# Nanobody variants against elongation factor 1-beta

A phenylalanine sits on a loop of elongation factor 1-beta from Euryarchaeota, beside strands that mix hydrophobic and charged side chains. This surface is the target of the nanobody followed here. All structures and binding effects below are computed, and none is measured.

Target sequence: MGDVALIIKVMPESPEVNRETIVATIKEKFPRVQDIREEPIGFGLVAIKVALVVPDAEGQTETIEATLNAIDGVERAEIVESTLV

Starting nanobody: EVQLVESGGRLVRTGGSLRLSCAASGRTSSIILMGWFRQAPGKEREVVAAILVDSGLSWHADFVKGRFTISRDNAKNTVYLQMNSLKPEDTAVYYCAALAAIGYDEAESYWGQGTQVTVSS

Predicted starting complex, target first:
């Protein structure tokens, strides 16, 4: 079974957004998340970097991005790295 | 590449108003957000205000809330900082900055050369 490791950068919509709530929602929607780290963007914003390992299947990446973009307080979520594992 | 050019900094009296402008050029379609920073002599550079390009959502540092307003002209890739009720403590070099996407891996910050604002008693 082929899997893909994804790194996703999740940008909050403002500094006032509670990142802990976003992180909790990510863990709820993706219980098998491998790692979550914070990465300062500057401008008062801090990105949330998410590591997922998922099956290598068509449409999977679009579904993951759509799910993350739909979280309250998220301005944008983009897969920034994709690696077969 | 993104290039930013600030203008509008000058000497004003306490209580006065001033509007700064920042024009972006180059690969402006990649810009995610723009903002203003300031740096007074001997102090660290600090964020003043920022605005998201797509949504127009903005935020301001507490020390300028109610006095400064960031805005953006969608058609001209230009951001403004309206500065009201100026205080001597607002004296600084003001920098325009942009965060731009540079592919799937990374975003990069771009900076203007700065414009001096001086507020006299």
């Amino acid at each position: 079974m082929g899997d893909v490791a994804l790194i996703i950068k999740v940008m909050p919509e403002s500094p006032e957004v509670n990142r802990e709530t976003i992180v909790a929602t990510i863990k709820e929607k993706f219980p098998r998340v491998q790692d979550i780290r914070e990465e300062p963007i500057g401008f008062g914003l801090v990105a949330i970097k998410v590591a997922l390992v998922v099956p290598d299947a068509e449409g999977q990446t679009e579904t993951i991005e759509a799910t993350l973009n739909a979280i309250d307080g998220v301005e944008r979520a983009e897969i920034v790295e994709s690696t077969l594992v | 590449e993104v290039q930013l050019v600030e203008s509008g900094g000058r000497l004003v009296r306490t209580g006065g108003s001033l509007r700064l402008s920042c024009a972006a050029s180059g690969r402006t379609s990649s810009i995610i957000l723009m903002g203003w920073f300031r740096q007074a002599p001997g102090k660290e550079r600090e964020v003043v205000a920022a605005i998201l390009v797509d949504s127009g959502l903005s935020w301001h540092a507490d020390f300028v809330k109610g006095r400064f307003t960031i805005s953006r002209d969608n058609a001209k890739n230009t951001v403004y900082l309206q500065m009201n009720s100026l205080k001597p403590e607002d004296t600084a070099v003001y920098y325009c900055a942009a965060l731009a996407a540079i592919g799937y891996d990374e975003a990069e910050s771009y900076w203007g050369q700065g414009t001096q604002v001086t507020v006299s008693s």

Numbering runs sequentially along each chain rather than by an antibody scheme. Edits are always in the binder, and each design is made from, and compared with, the running best.

## Design 1: L33Q

Binder Leu33, in CDR1, rests against that loop phenylalanine, target Phe43. The predicted outcome of L33Q is a large loss of affinity. No reliable pose emerges, probably because a polar amide is a poor partner for the aromatic ring. The starting design stays.

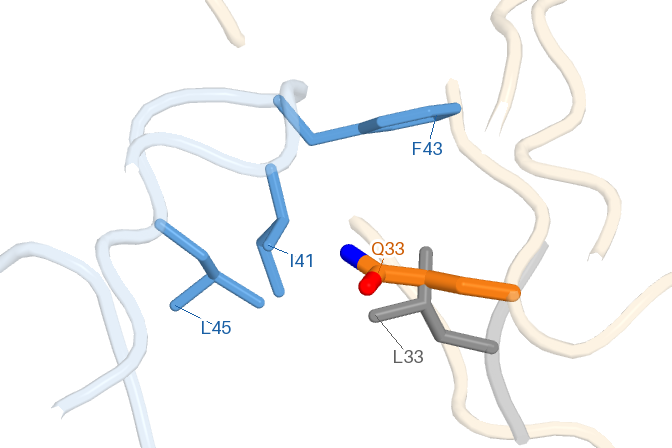
L33Q near target Ile41, Phe43 and Leu45, with the old side chain gray, the new one orange and target residues blue. Only one of the repeated predictions is pictured each time, with dashes for its possible hydrogen bonds; a bond that most other predictions lack is treated as absent in the text.

## Design 2: I32V

Binder Ile32, also in CDR1, lies against target Met11 and Arg76. I32V is likely detrimental to binding, and is dropped. The binder can no longer be placed with confidence. Valine is just one carbon smaller, which suggests that reach matters here as well as hydrophobicity.

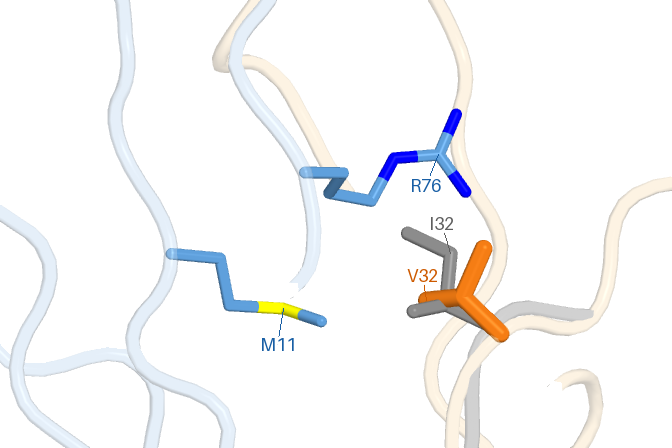
I32V laid onto the earlier pose, with target Met11 and Arg76.

## Design 3: G35Y

Binder Gly35, at the end of CDR1, only grazes target Phe43. The G35Y change seems to hurt predicted binding badly, so glycine stays. No convincing complex is found. Having no side chain may be useful here, leaving room that tyrosine would take from the target's ring.

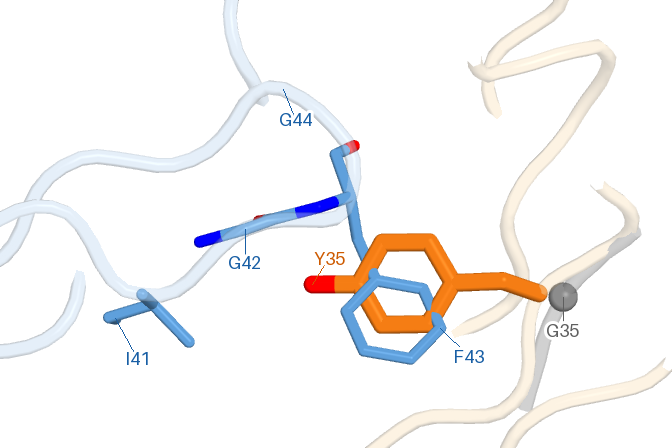
G35Y laid onto the earlier pose, with target Ile41, Gly42, Phe43 and Gly44.

## Design 4: L57Y/W59V

In CDR2, binder Leu57 touches target Glu13. Binder Trp59 covers target Ser14, Pro15 and Leu45 and hydrogen-bonds to the Phe43 backbone. The L57Y/W59V variant is predicted to bind worse, and is set aside. Its pose is uncertain. Valine lacks tryptophan's broad face and ring NH, but either edit could be responsible.

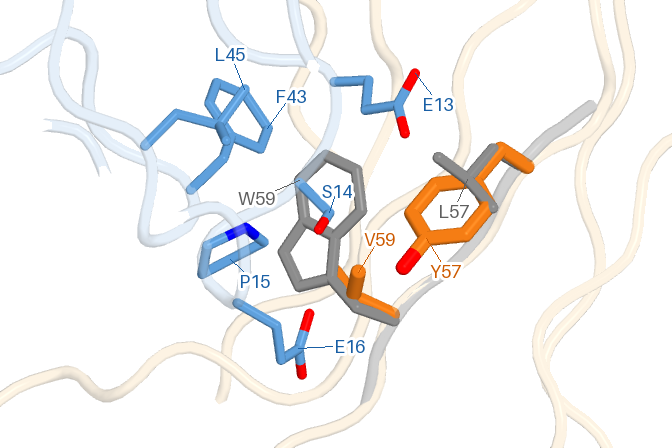
L57Y/W59V laid onto the earlier pose, with target Glu13 through Glu16, Phe43 and Leu45.

## Design 5: W59L

Leucine now replaces binder Trp59, the residue bonded to the target's Phe43 backbone. With W59L, the modelled complex forms about as readily. The pose differs, and Leu59 meets target Glu13, Leu45 and Glu75. This alternative arrangement may make up for the missing ring. The running best keeps tryptophan.

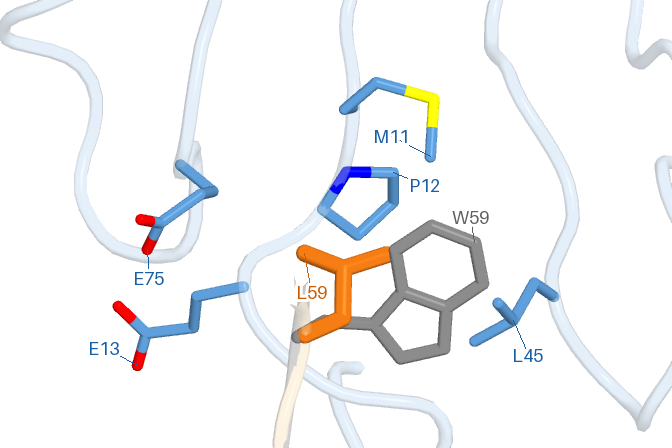
W59L with the old binder laid onto the new pose, near target Met11, Pro12, Glu13, Leu45 and Glu75.

## Design 6: A107L

Binder Ala107, in CDR3, has no lasting contact with the target. For A107L, the prediction is a gain of affinity, making this the running best. Leu107 has no consistent partner in this design either, so the contacts do not explain the gain.

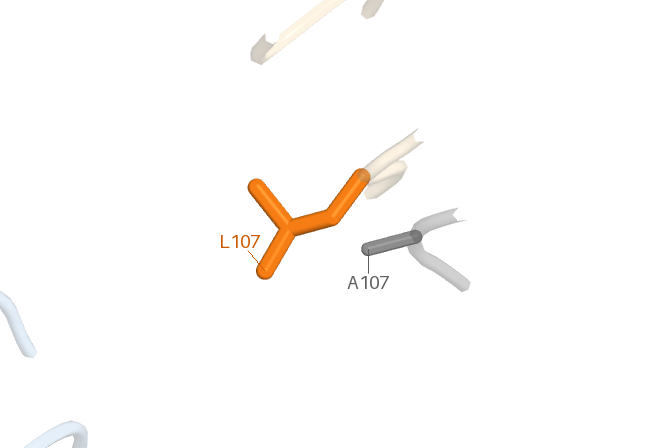
A107L, with no target residue close enough to draw.

## Design 7: G35D

Aspartate replaces binder Gly35 at the edge of target Phe43. G35D is expected to be strongly detrimental to binding, and is not kept. No dependable pose results. Aspartate is much smaller than tyrosine, but may still crowd the ring while burying a charge.

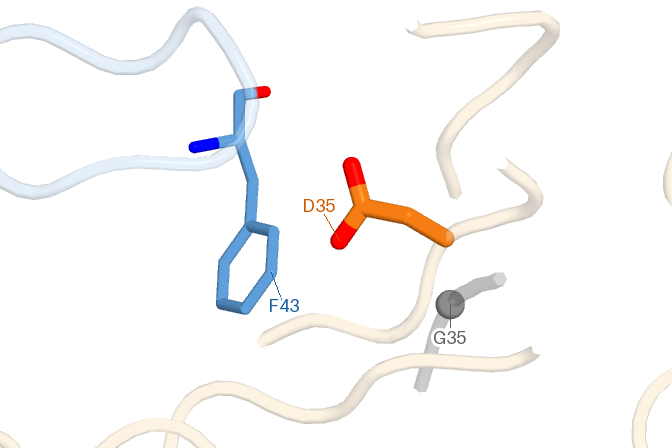
G35D beside target Phe43.

## Design 8: Y104G

Binder Tyr104, in CDR3, leans on target Val80 in the starting design but only brushes target Glu78 in the running best. The Y104G change seems to do little to predicted binding. Gly104 makes a glancing contact with target Arg76. The ring apparently contributes little, and the running best is unchanged.

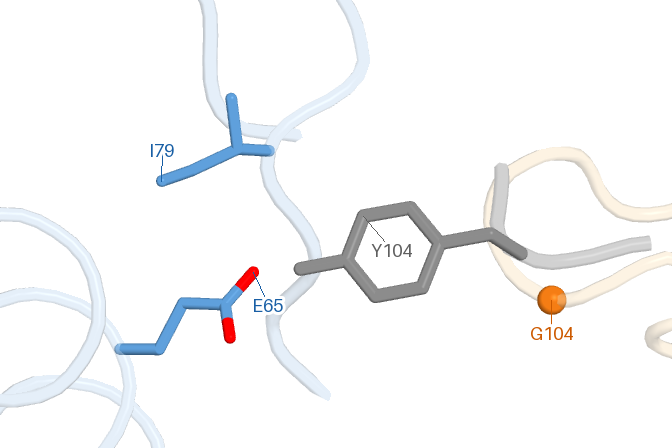
Y104G with target Glu65 and Ile79.

## Design 9: L52F

Binder Leu52, in CDR2, sits against target Glu13 and Glu75. The L52F variant is predicted to bind better and becomes the running best.

Phe52 keeps both contacts and adds target Leu45, so the larger ring plausibly fills the space more completely. Elsewhere, binder Ser55 gains a hydrogen bond to target Glu75. Binder Asp105 gains a salt bridge to target Lys9, though it also approaches the like-charged target Glu39.

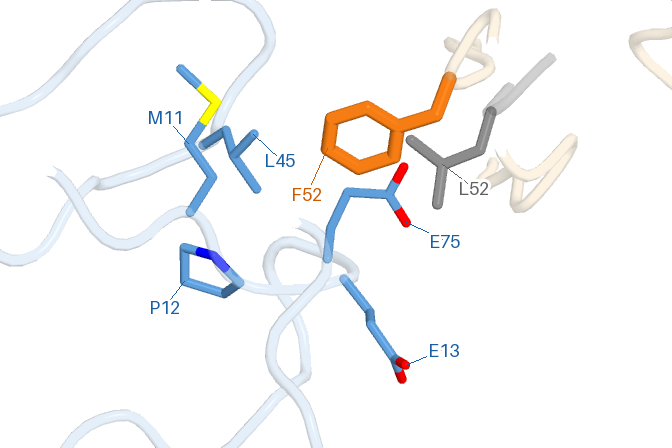
L52F among target Met11, Pro12, Glu13, Leu45 and Glu75.

## Design 10: W59L/A97F

Binder Trp59 bonds to the backbone of target Phe43, while binder Ala97, in CDR3, nestles against the same residue. With W59L/A97F, the modelled complex forms far less readily, and neither edit is kept. There is no trustworthy pose. Since W59L alone is roughly neutral, suspicion falls on the bulk at 97, although that comparison uses an earlier background.

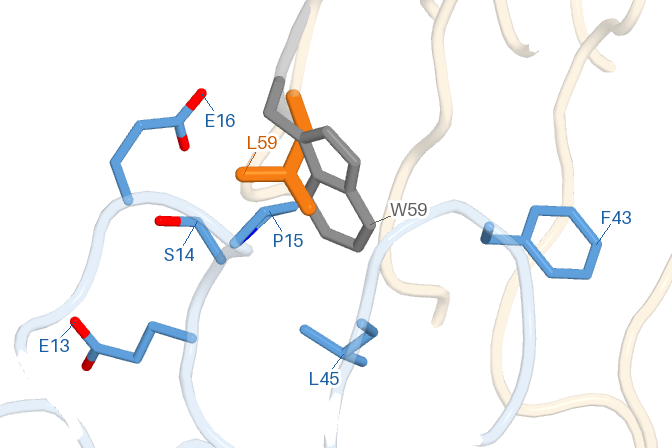
W59L, with the variant laid onto the earlier pose, near target Glu13 through Glu16, Phe43 and Leu45.

## Design 11: A97Y

This edit changes only binder Ala97, whose methyl group meets target Phe43. The predicted outcome of A97Y is a large loss of affinity, so alanine stays. Tyr97 still touches Phe43, and binder Trp59 now presses on it too, but binder Leu107 loses a contact it has by now acquired with target Met11. The big ring probably shifts how the partners sit together.

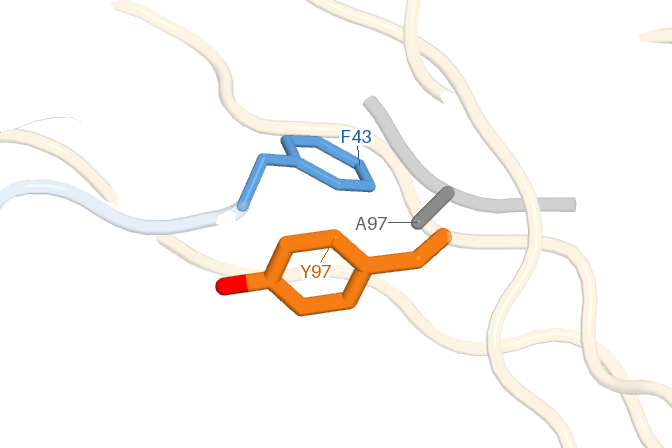
A97Y beside target Phe43.

## Design 12: F52S

Binder Phe52 spans target Glu13, Leu45 and Glu75. F52S is predicted to be very detrimental to binding, and is dropped. Ser52 hydrogen-bonds to target Glu75, but binder Ser55 loses its own bond there. Binder Leu99 and Leu107 also part from target Ile41 and Met11, respectively. The ring thus appears to support packing well beyond its immediate neighbours.

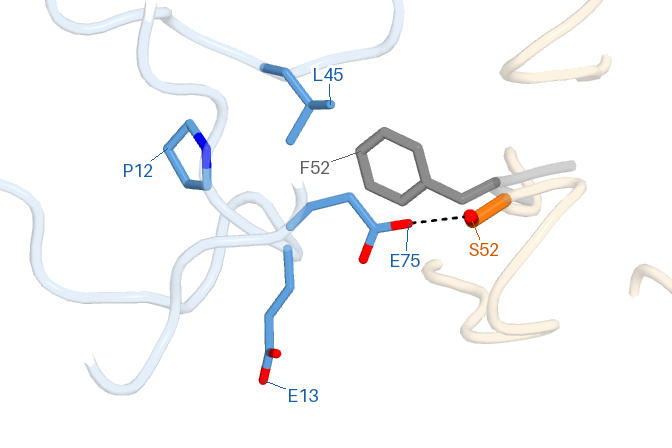
F52S with target Pro12, Glu13, Leu45 and Glu75.

## Design 13: A50V/F52K

In CDR2, binder Ala50 touches target Phe43, and binder Phe52 lies on target Glu13, Leu45 and Glu75. The A50V/F52K change seems to hurt predicted binding severely, and the running best stands. No clear pose is obtained. Valine may crowd Phe43, or lysine may replace the ring poorly despite the nearby glutamates. This design cannot separate the two.

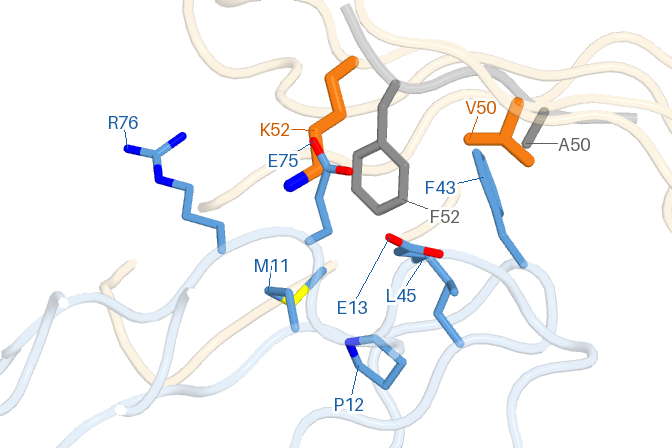
A50V/F52K with target residues including Glu13, Phe43, Leu45 and Glu75.

## Design 14: L57R/Y104R

Binder Leu57 rests on target Glu13, and binder Tyr104 now skims target Val80. The L57R/Y104R variant is expected to bind better, and both edits enter the running best.

Arg57 still lies along Glu13 and forms salt bridges with it and target Glu75, whereas Arg104 only grazes target Ile79 and Val80. Arginine's long stem and positive tip suit the acidic pair, making position 57 the likelier contributor, though neither edit is tested alone.

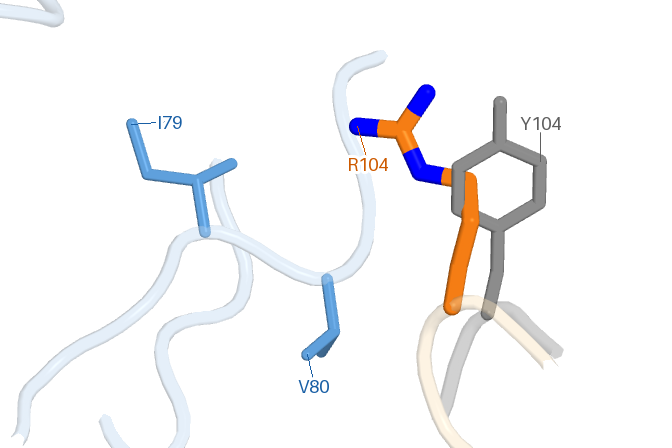
Y104R beside target Ile79 and Val80.

## Design 15: G35R/L99D

Binder Gly35 borders target Phe43, and binder Leu99, in CDR3, contacts target Ile41 and Phe43. With G35R/L99D, the modelled complex forms much less readily, and the pair is discarded. The binder finds no settled pose. Both edits bring charge to a hydrophobic patch, and either might be enough to disrupt it.

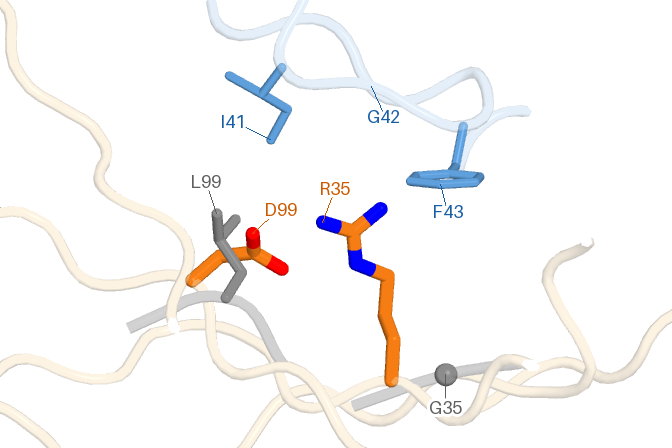
G35R/L99D with target Ile41, Gly42 and Phe43.

## Design 16: R104Q

Binder Arg104 lightly touches target Ile79 and Val80. For R104Q, the prediction is essentially no change in affinity, so arginine stays. Gln104 settles against Val80 and hydrogen-bonds to its backbone. The new bond may simply replace one with water, consistent with a tolerant position.

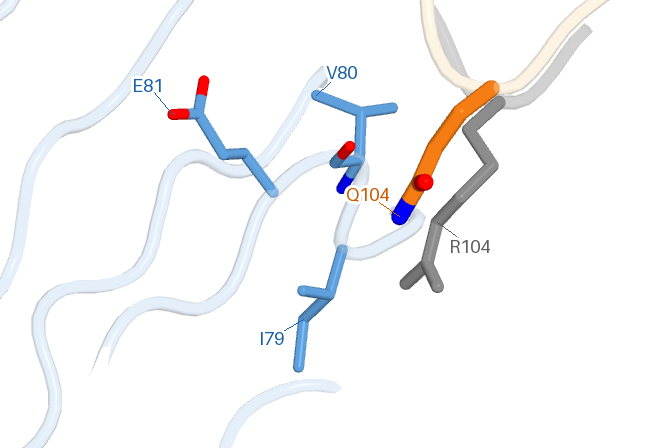
R104Q with target Ile79, Val80 and Glu81.

## What this target wants from a binder

The best overall is design 14, which carries L52F/L57R/Y104R/A107L. It ranks far above the start in predicted binding, and its interface is modelled with confidence.

Final sequence: EVQLVESGGRLVRTGGSLRLSCAASGRTSSIILMGWFRQAPGKEREVVAAIFVDSGRSWHADFVKGRFTISRDNAKNTVYLQMNSLKPEDTAVYYCAALAAIGRDELESYWGQGTQVTVSS

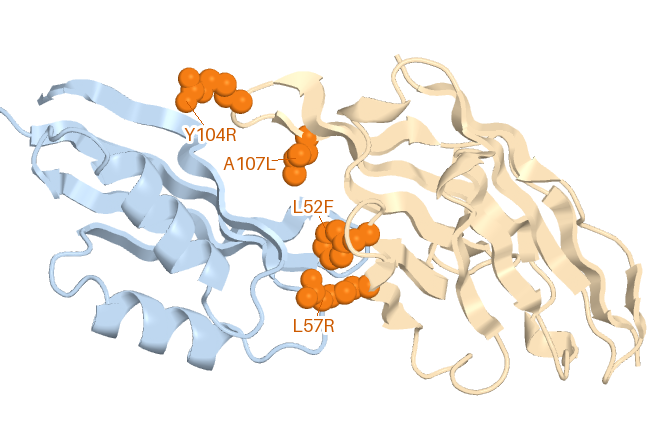
The whole final complex, with the target pale blue, the binder pale orange and side chains that differ from the start as orange spheres.

The predictions favor a hydrophobic pocket for target Phe43, lined by binder Leu33, Ala97, Leu99 and the framework's Phe37, with Gly35 apparently leaving room. Nearby, they prefer isoleucine to valine at binder position 32, and leucine to alanine at 107, which in the final design reaches target Met11 and Ile41.

In CDR2, they favor an aromatic ring at 52 against target Leu45, and probably a positive side chain at 57 for target Glu13 and Glu75. Binder Trp59 supplies broad packing and a backbone hydrogen bond, although leucine does about as well in another pose. Salt bridges also link binder Lys65 to target Glu16 and binder Asp105 to target Lys9 and Lys49, but no edit tests them. Binder position 104 accepts very different side chains.

Above all, the predictions favor avoiding bulk at binder positions 35 and 97, a small polar residue at 52, and polar or charged groups in the pocket around target Phe43.